Designing a small binder for an acyl-CoA thioesterase

The chosen site on this acyl-CoA thioesterase from Alphaproteobacteria poses a mixed chemical problem. An exposed strand edge offers backbone groups for hydrogen bonding, while the helix beside it presents nonpolar rings close to both positive and negative charges. A binder has to accommodate all of these within one small fold. Every structure and binding outcome here is computed, not measured.

The target sequence is MATFKVTRKIRFGQTDAAGITYYPRLVEMINDIVEDFFADVVKFSYKEMIVETDYGVPTVNLNVTFKRPAELEDYVDWYLNVTKIGRSSFTVEIEAKVGETDILSAIVTLAYIKGKGAIMKSHPLPTHVKNIMKDYMK

The starting binder, 64 residues long, is MNINLNAPILELFRQMRELAREKGDDAPYERYAAYIIRKVAQGEMDAEEQRRIYREFEREYESQ

A model of the two together, with the target as the first chain:
Amino acid sequence: MATFKVTRKIRFGQTDAAGITYYPRLVEMINDIVEDFFADVVKFSYKEMIVETDYGVPTVNLNVTFKRPAELEDYVDWYLNVTKIGRSSFTVEIEAKVGETDILSAIVTLAYIKGKGAIMKSHPLPTHVKNIMKDYMK
Amino acid sequence: MNINLNAPILELFRQMRELAREKGDDAPYERYAAYIIRKVAQGEMDAEEQRRIYREFEREYESQ
């Protein structure tokens, strides 16, 4: 079992005047980590998926527990594991830490779709994508 | 603090981000996104409140 890990520095534009990271920015970083997982592990980047083909992985639910604030110039370690693989959906669990301090945890449920707008439909996850995700299951 | 962002709320964020990008000004997005997170944490977001918030957000760009 593997865990996907990336480290990201908190930068000035992500913080308030006191150097505390805004909650909406932390939520955006959660989305970025899922995107990075697809690009770096699944080898199916959002550009390939959404722009060059006609698929997508919209988030359909996001549960976040905020624990401690992240501050300007903190190096935040982000961890992602897969916790559920469905036919056309999957769930990941994300944790963010600064050293041993827990910053947040999140449960993210995504759907795999084909098409756009009114013709958008759920679509079975490709077998090779599911196989890669299985290596990251907790 | 625990929050749950369901599909309609996630769509609201996407719509707000798109408008902010179109207008070239992220400041209203920053304020309203933080406000929405607080409302969700307090259990005060339903469909009517989402529509009200988006209309107020849009008005931030109407003074030009």

The binder opens with a short strand that pairs with the target's edge, from Val60 to Phe66, and its first two helices face target Tyr23, Pro24, Arg25 and Glu28. Changes are always made to the binder, and each design is built from and compared with the current lead, initially this starting sequence.

The first design combines Ala33Asp and Ile37Met. Both original residues touch target Pro24, and Ile37 also meets Tyr23. The predicted effect on binding is a large reduction. No reliable binding arrangement emerges. Burying a charge against proline could be costly, but the two changes cannot be separated.

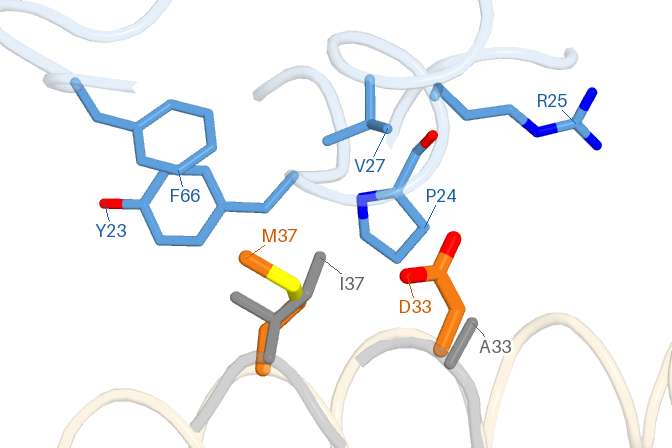
Ala33Asp and Ile37Met, overlaid on the earlier pose near target Tyr23, Pro24 and Arg25, with old side chains gray, new ones orange and target residues blue. These views use one predicted model apiece and draw its polar contacts as dashes; only those that persist from model to model count as bonds in the text.

Next come Ile3Val and Ala34Asn. Ile3 pairs with target Val64 and rests on Phe66, while Ala34 touches Pro24. With these changes, the modelled hold on the target is about the same, and neither is kept. Val3 loses the Phe66 contact but preserves the backbone pairing, which may be why little shifts. Asn34 still touches Pro24.

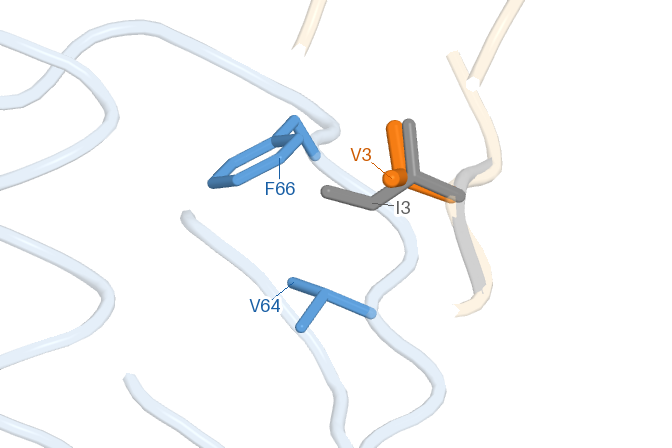
Ile3Val beside target Val64 and Phe66.

Ile3Val returns with Glu30Gln and Phe57Met. Glu30 forms a salt bridge with target Arg25, and Phe57 lies outside the interface. Provided these changes are present, the hold is expected to tighten, so this becomes the current lead. Val3 touches Phe66 this time. Gln30 lies against Arg25 and hydrogen-bonds to target Glu28, while binder Asp26 takes over the salt bridge. A neutral amide may suit a spot between opposite charges, though no change is tested alone.

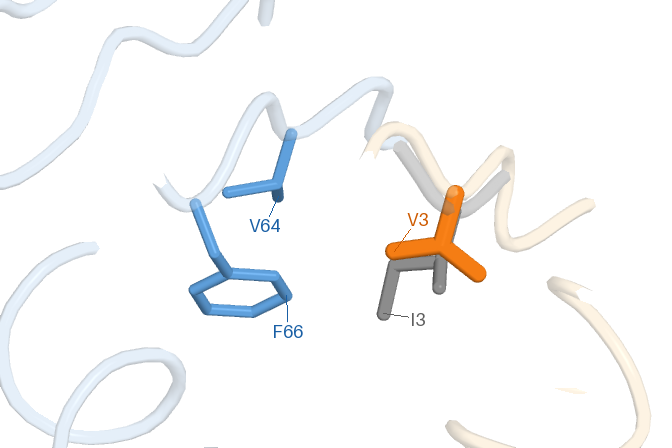
Ile3Val with target Val64 and Phe66.

Asn6Ser and Arg17Lys follow. Asn6 only grazes target Val60 and Asn61, and Arg17 now lacks a steady partner. Predicted binding gets better, and both are carried forward. Ser6 remains peripheral, but Lys17 forms a salt bridge with target Glu28, plausibly outweighing its closeness to the positive Arg25.

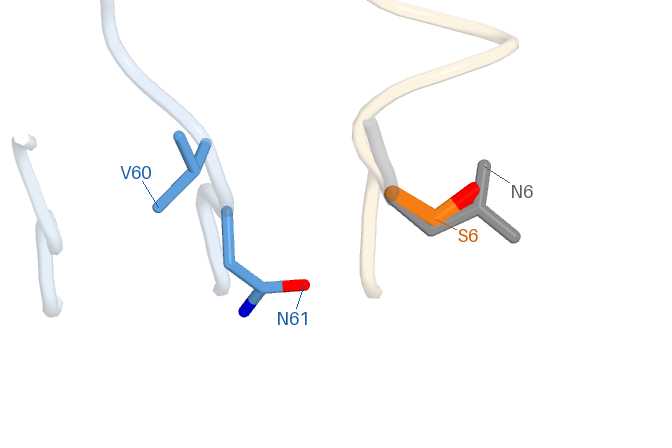
Asn6Ser near target Val60 and Asn61.

Another design pairs Asn2Lys with Ala33Gly. Asn2 hydrogen-bonds to target Asn63, Thr65 and the Val64 backbone, while Ala33 touches Pro24. This variant is the weaker binder in the prediction. Lys2 merely leans on Thr65, and its missing hydrogen bonds are a likely cost. Gly33 has little contact with Pro24, which binder Phe13 and Tyr29 now reach.

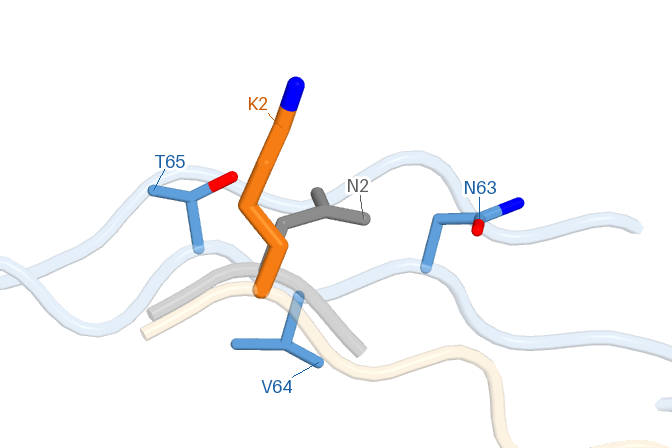
Asn2Lys beside target Asn63, Val64 and Thr65.

Ala34Asn, Arg38Phe and Gln50Arg come next. Ala34 sits against target Tyr22 and Pro24, Arg38 brushes Tyr22 and Tyr23, and Gln50 has no target partner. According to the prediction, the binder is no better or worse at holding on, so the current lead stays. Phe38 gains packing on Tyr23, perhaps offset by Asn34 leaving Tyr22 and binder Gln30 losing its bond to Glu28.

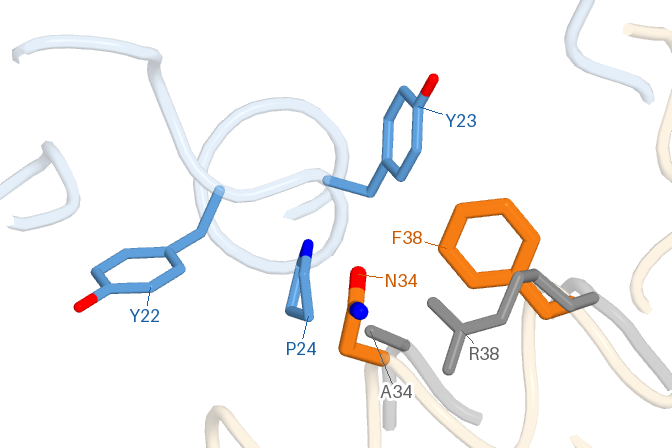
Ala34Asn and Arg38Phe near target Tyr22, Tyr23 and Pro24.

Ala34Asn and Arg38Phe are then joined by Ala33Gly, at the contact with target Pro24, and Glu11Phe, outside the interface. The computed effect is an improvement, and all four enter the current lead. Asn34 now packs against target Tyr22 and Tyr23 and hydrogen-bonds to the Tyr23 backbone. Phe38 meets Tyr23, and binder Phe13 and Tyr29 close on Pro24, with Tyr29 also bonding to Glu28. Those two rings reached Pro24 in the earlier Gly33 design too, suggesting that removing a methyl group makes room. Phe11 makes no steady target contact, but an indirect contribution is possible.

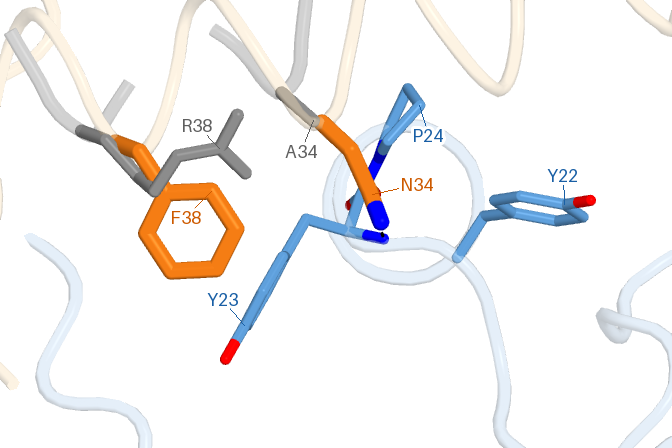
Ala34Asn and Arg38Phe with target Tyr22, Tyr23 and Pro24.

Val3Ile, Lys17Arg, Gln30Glu and Asn34Ala restore several starting residues. The outgoing side chains touch target Phe66, Glu28, Arg25 and Tyr23, respectively. With these reversions, the predicted hold loosens greatly. Ile3 and Arg17 keep similar partners and Glu30 forms a salt bridge with Arg25, but Ala34 loses both tyrosines and the backbone hydrogen bond, a plausible part of the cost.

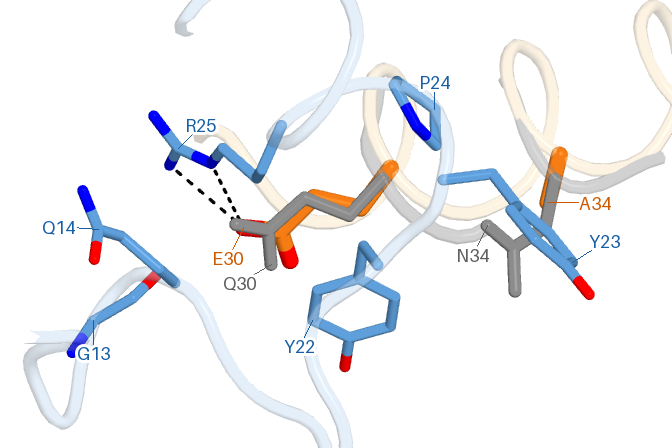
Gln30Glu and Asn34Ala near target Tyr22, Tyr23, Pro24 and Arg25.

The next design carries Met1Leu, Asn4Pro, Ser6Pro and Tyr29Leu. Met1 covers target Tyr23 and Phe66, Asn4 bonds to Asn61 and Asn63, Ser6 is peripheral, and Tyr29 meets Pro24 and Glu28. Given these changes, the hold is expected to loosen sharply. The model finds no dependable placement. Proline lacks a backbone NH and restricts the chain, so it may distort the pairing strand.

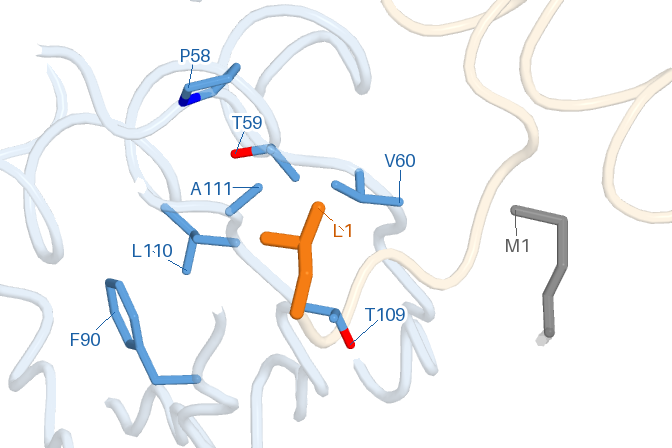
Met1Leu overlaid on the earlier pose, with target residues including Pro58, Thr59, Val60 and Phe90.

Val3Ile, Leu5Met, Tyr29Phe and Gln30Ala are tried together. Val3 and Leu5 rest on target Phe66 and Leu62, while Tyr29 and Gln30 hydrogen-bond to Glu28 and Arg25. Computed binding gets worse. Ile3 and Met5 keep their partners, but Phe29 and Ala30 cannot make those side-chain bonds, and binder Ala7 unpairs from target Val60. The lost polar contacts probably matter.

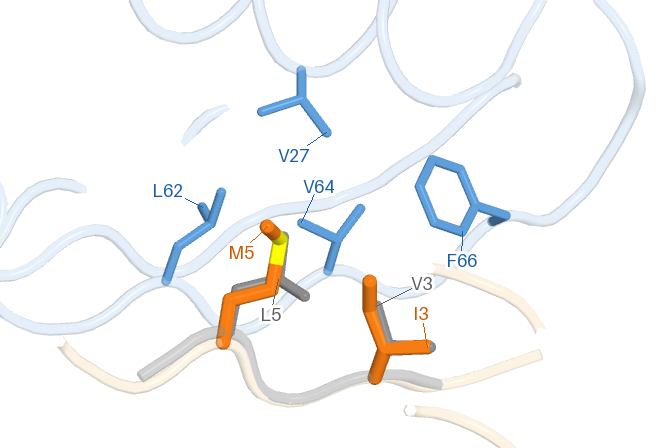
Val3Ile and Leu5Met near target Val27, Leu62, Val64 and Phe66.

Ile9Thr and Phe13Leu alter the first helix, where Ile9 has no target partner and Phe13 touches target Pro24. This variant is predicted to be much the weaker binder. Leu13 falls short of Pro24, and binder Gln30 lets go of Arg25. Aromatic rings stack well on proline, which may explain the loss, although Thr9 could also unsettle the binder's fold.

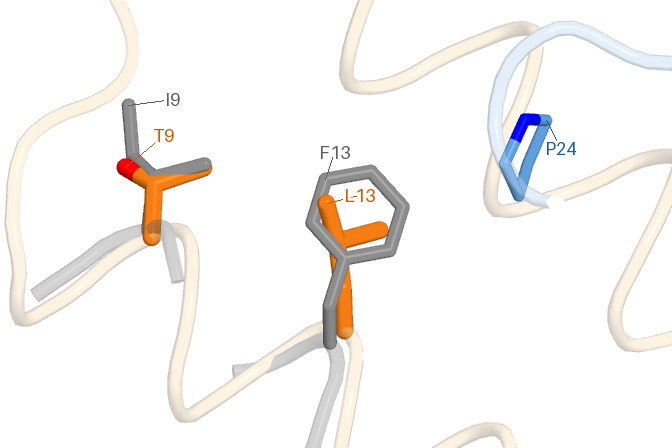
Phe13Leu and Ile9Thr with target Pro24.

Now consider Asn4Val, Leu5Arg, Ala7Lys and Tyr29Met. Asn4 bonds to target Asn61 and Asn63, Leu5 and Ala7 pair with Leu62 and Val60, and Tyr29 contacts Pro24 and Glu28. The prediction makes this binder far worse at holding the target. Its placement is uncertain, so reasons are tentative, but arginine seems ill suited to the nonpolar surface of Leu62.

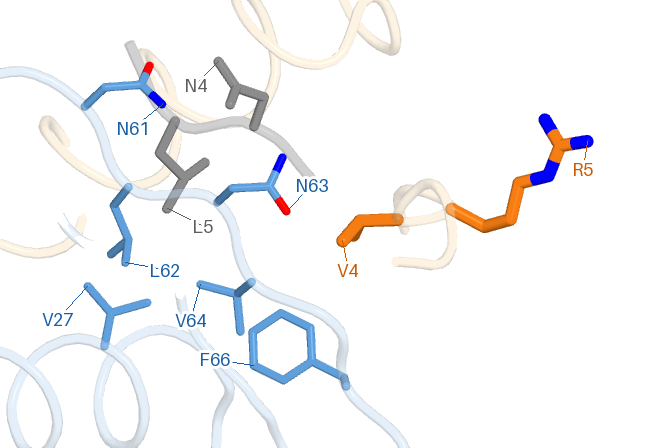
Asn4Val and Leu5Arg overlaid on the earlier pose, near target Asn61, Leu62, Asn63 and Val64.

Met1Ala and Arg31Ala shorten two side chains. Met1 lies across target Tyr23 and Phe66, whereas Arg31 only skims Tyr22. The modelled effect is a large reduction in binding. Ala1 keeps its backbone bond to Phe66 but loses the ring packing, and binder Asn2 and Asn4 shed hydrogen bonds. Ala31 loses little direct contact, so methionine probably anchors the strand's end.

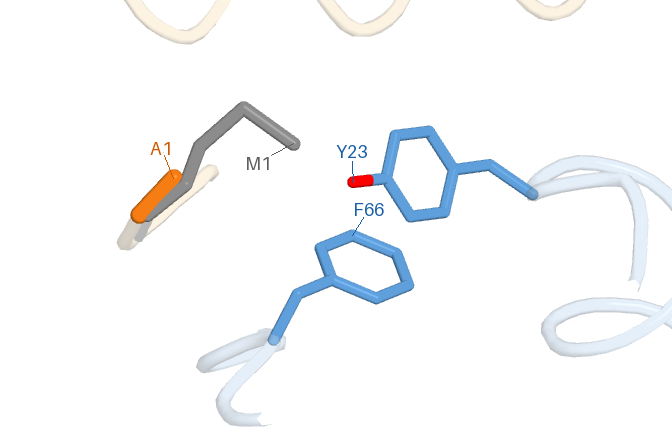
Met1Ala beside target Tyr23 and Phe66.

Lys17Ser and Asp26Glu affect the salt bridges to target Glu28 and Arg25, respectively. With them, the computed hold loosens. Glu26 keeps its bridge and adds a bond to target Tyr22, but Ser17 offers Glu28 only a hydrogen bond, and binder Gln30 loses its bond to Arg25. The missing charge pair may be part of the cost.

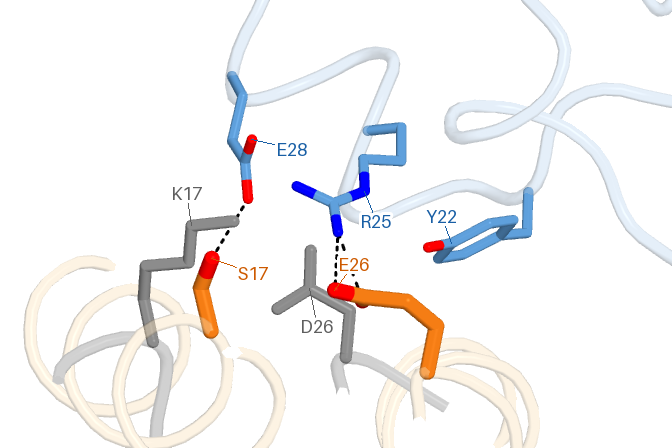
Lys17Ser and Asp26Glu near target Tyr22, Arg25 and Glu28.

Leu5Gln and Asn34Asp replace the leucine on target Leu62 and the asparagine bonded to the Tyr23 backbone. With both present, the hold is expected to weaken greatly. No trustworthy complex results. Either could be responsible, since glutamine makes a nonpolar contact polar and aspartate lacks asparagine's side-chain hydrogen-bond donor.

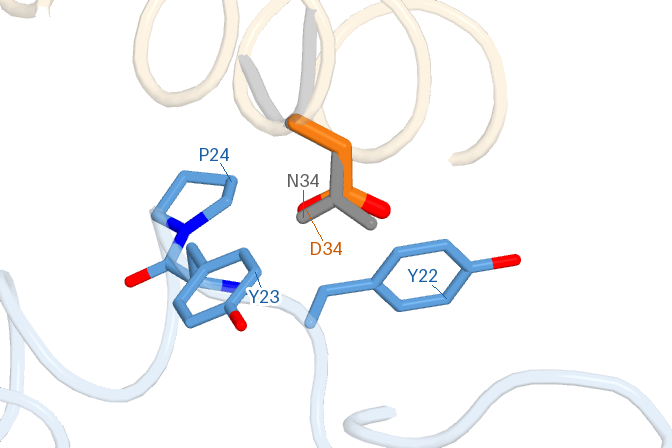
Asn34Asp overlaid on the earlier pose beside target Tyr22, Tyr23 and Pro24.

Ser6Thr and Phe38Ile introduce branched side chains. Ser6 lightly touches target Val60 and Asn61, and Phe38 rests on Tyr23. Predicted binding gets worse. Both replacements keep those partners, though binder Val3 slips off target Phe66. The contacts offer no clear explanation.

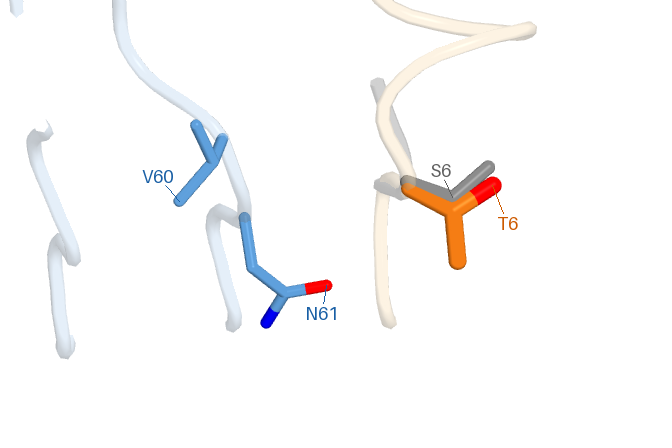
Ser6Thr near target Val60 and Asn61.

Gln30Glu, Gly33Asp, Asn34Ala and Ile37Met reshape the second helix. Gln30 bonds to target Arg25, Gly33 lies close to Pro24, and Asn34 and Ile37 meet Tyr23. This variant is much the weaker binder by computation. Asp33 gains a salt bridge with Arg25 and Met37 reaches Pro24 and Val27. However, Asp33 also approaches the negative Glu28, binder Phe13 leaves Pro24, and Ala34 lacks the bond to Tyr23. These costs apparently exceed the gains.

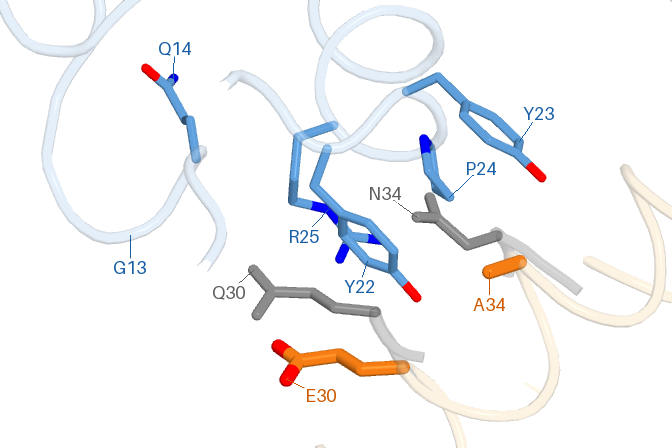
Gln30Glu and Asn34Ala with target Tyr22, Tyr23, Pro24 and Arg25.

The best design overall is therefore the current lead, carrying Ile3Val, Asn6Ser, Glu11Phe, Arg17Lys, Glu30Gln, Ala33Gly, Ala34Asn, Arg38Phe and Phe57Met. It is predicted to bind far better than the start, with a confidently modelled interface.

Its sequence is MNVNLSAPILFLFRQMKELAREKGDDAPYQRYGNYIIFKVAQGEMDAEEQRRIYREMEREYESQ

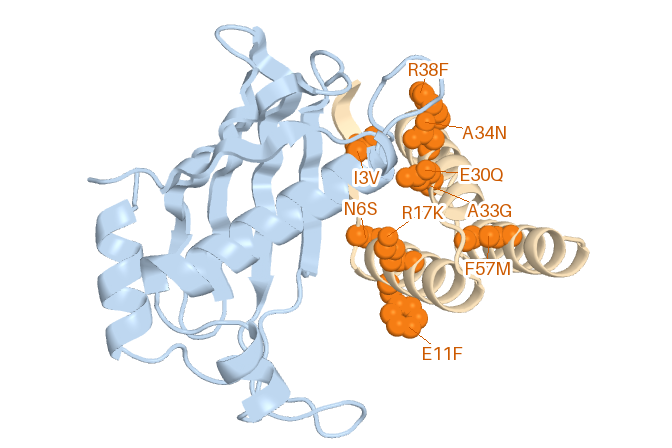
The whole final complex, with the target pale blue, the binder pale orange and side chains that differ from the start as orange spheres.

The predictions favor a binder that pairs its backbone with the target's edge from Val60 to Phe66. Along that strand, they favor nonpolar side chains at binder positions 1, 3 and 5, especially methionine over target Tyr23 and Phe66 and leucine against Leu62, alternating with asparagines that hydrogen-bond at 2 and 4.

Around target Pro24, they favor aromatic Phe13 and Tyr29 with a small Gly33, while Asn34, Ile37 and Phe38 engage target Tyr23. Binder Lys17 and the Tyr29 hydroxyl serve target Glu28, and binder Asp26 and the neutral Gln30 serve Arg25. Because the changes came in groups, these preferences remain inferences. The modelled results argue against proline in the strand, polar residues at 5, aspartate at 33 or 34, and shortening the side chains at 1 and 13.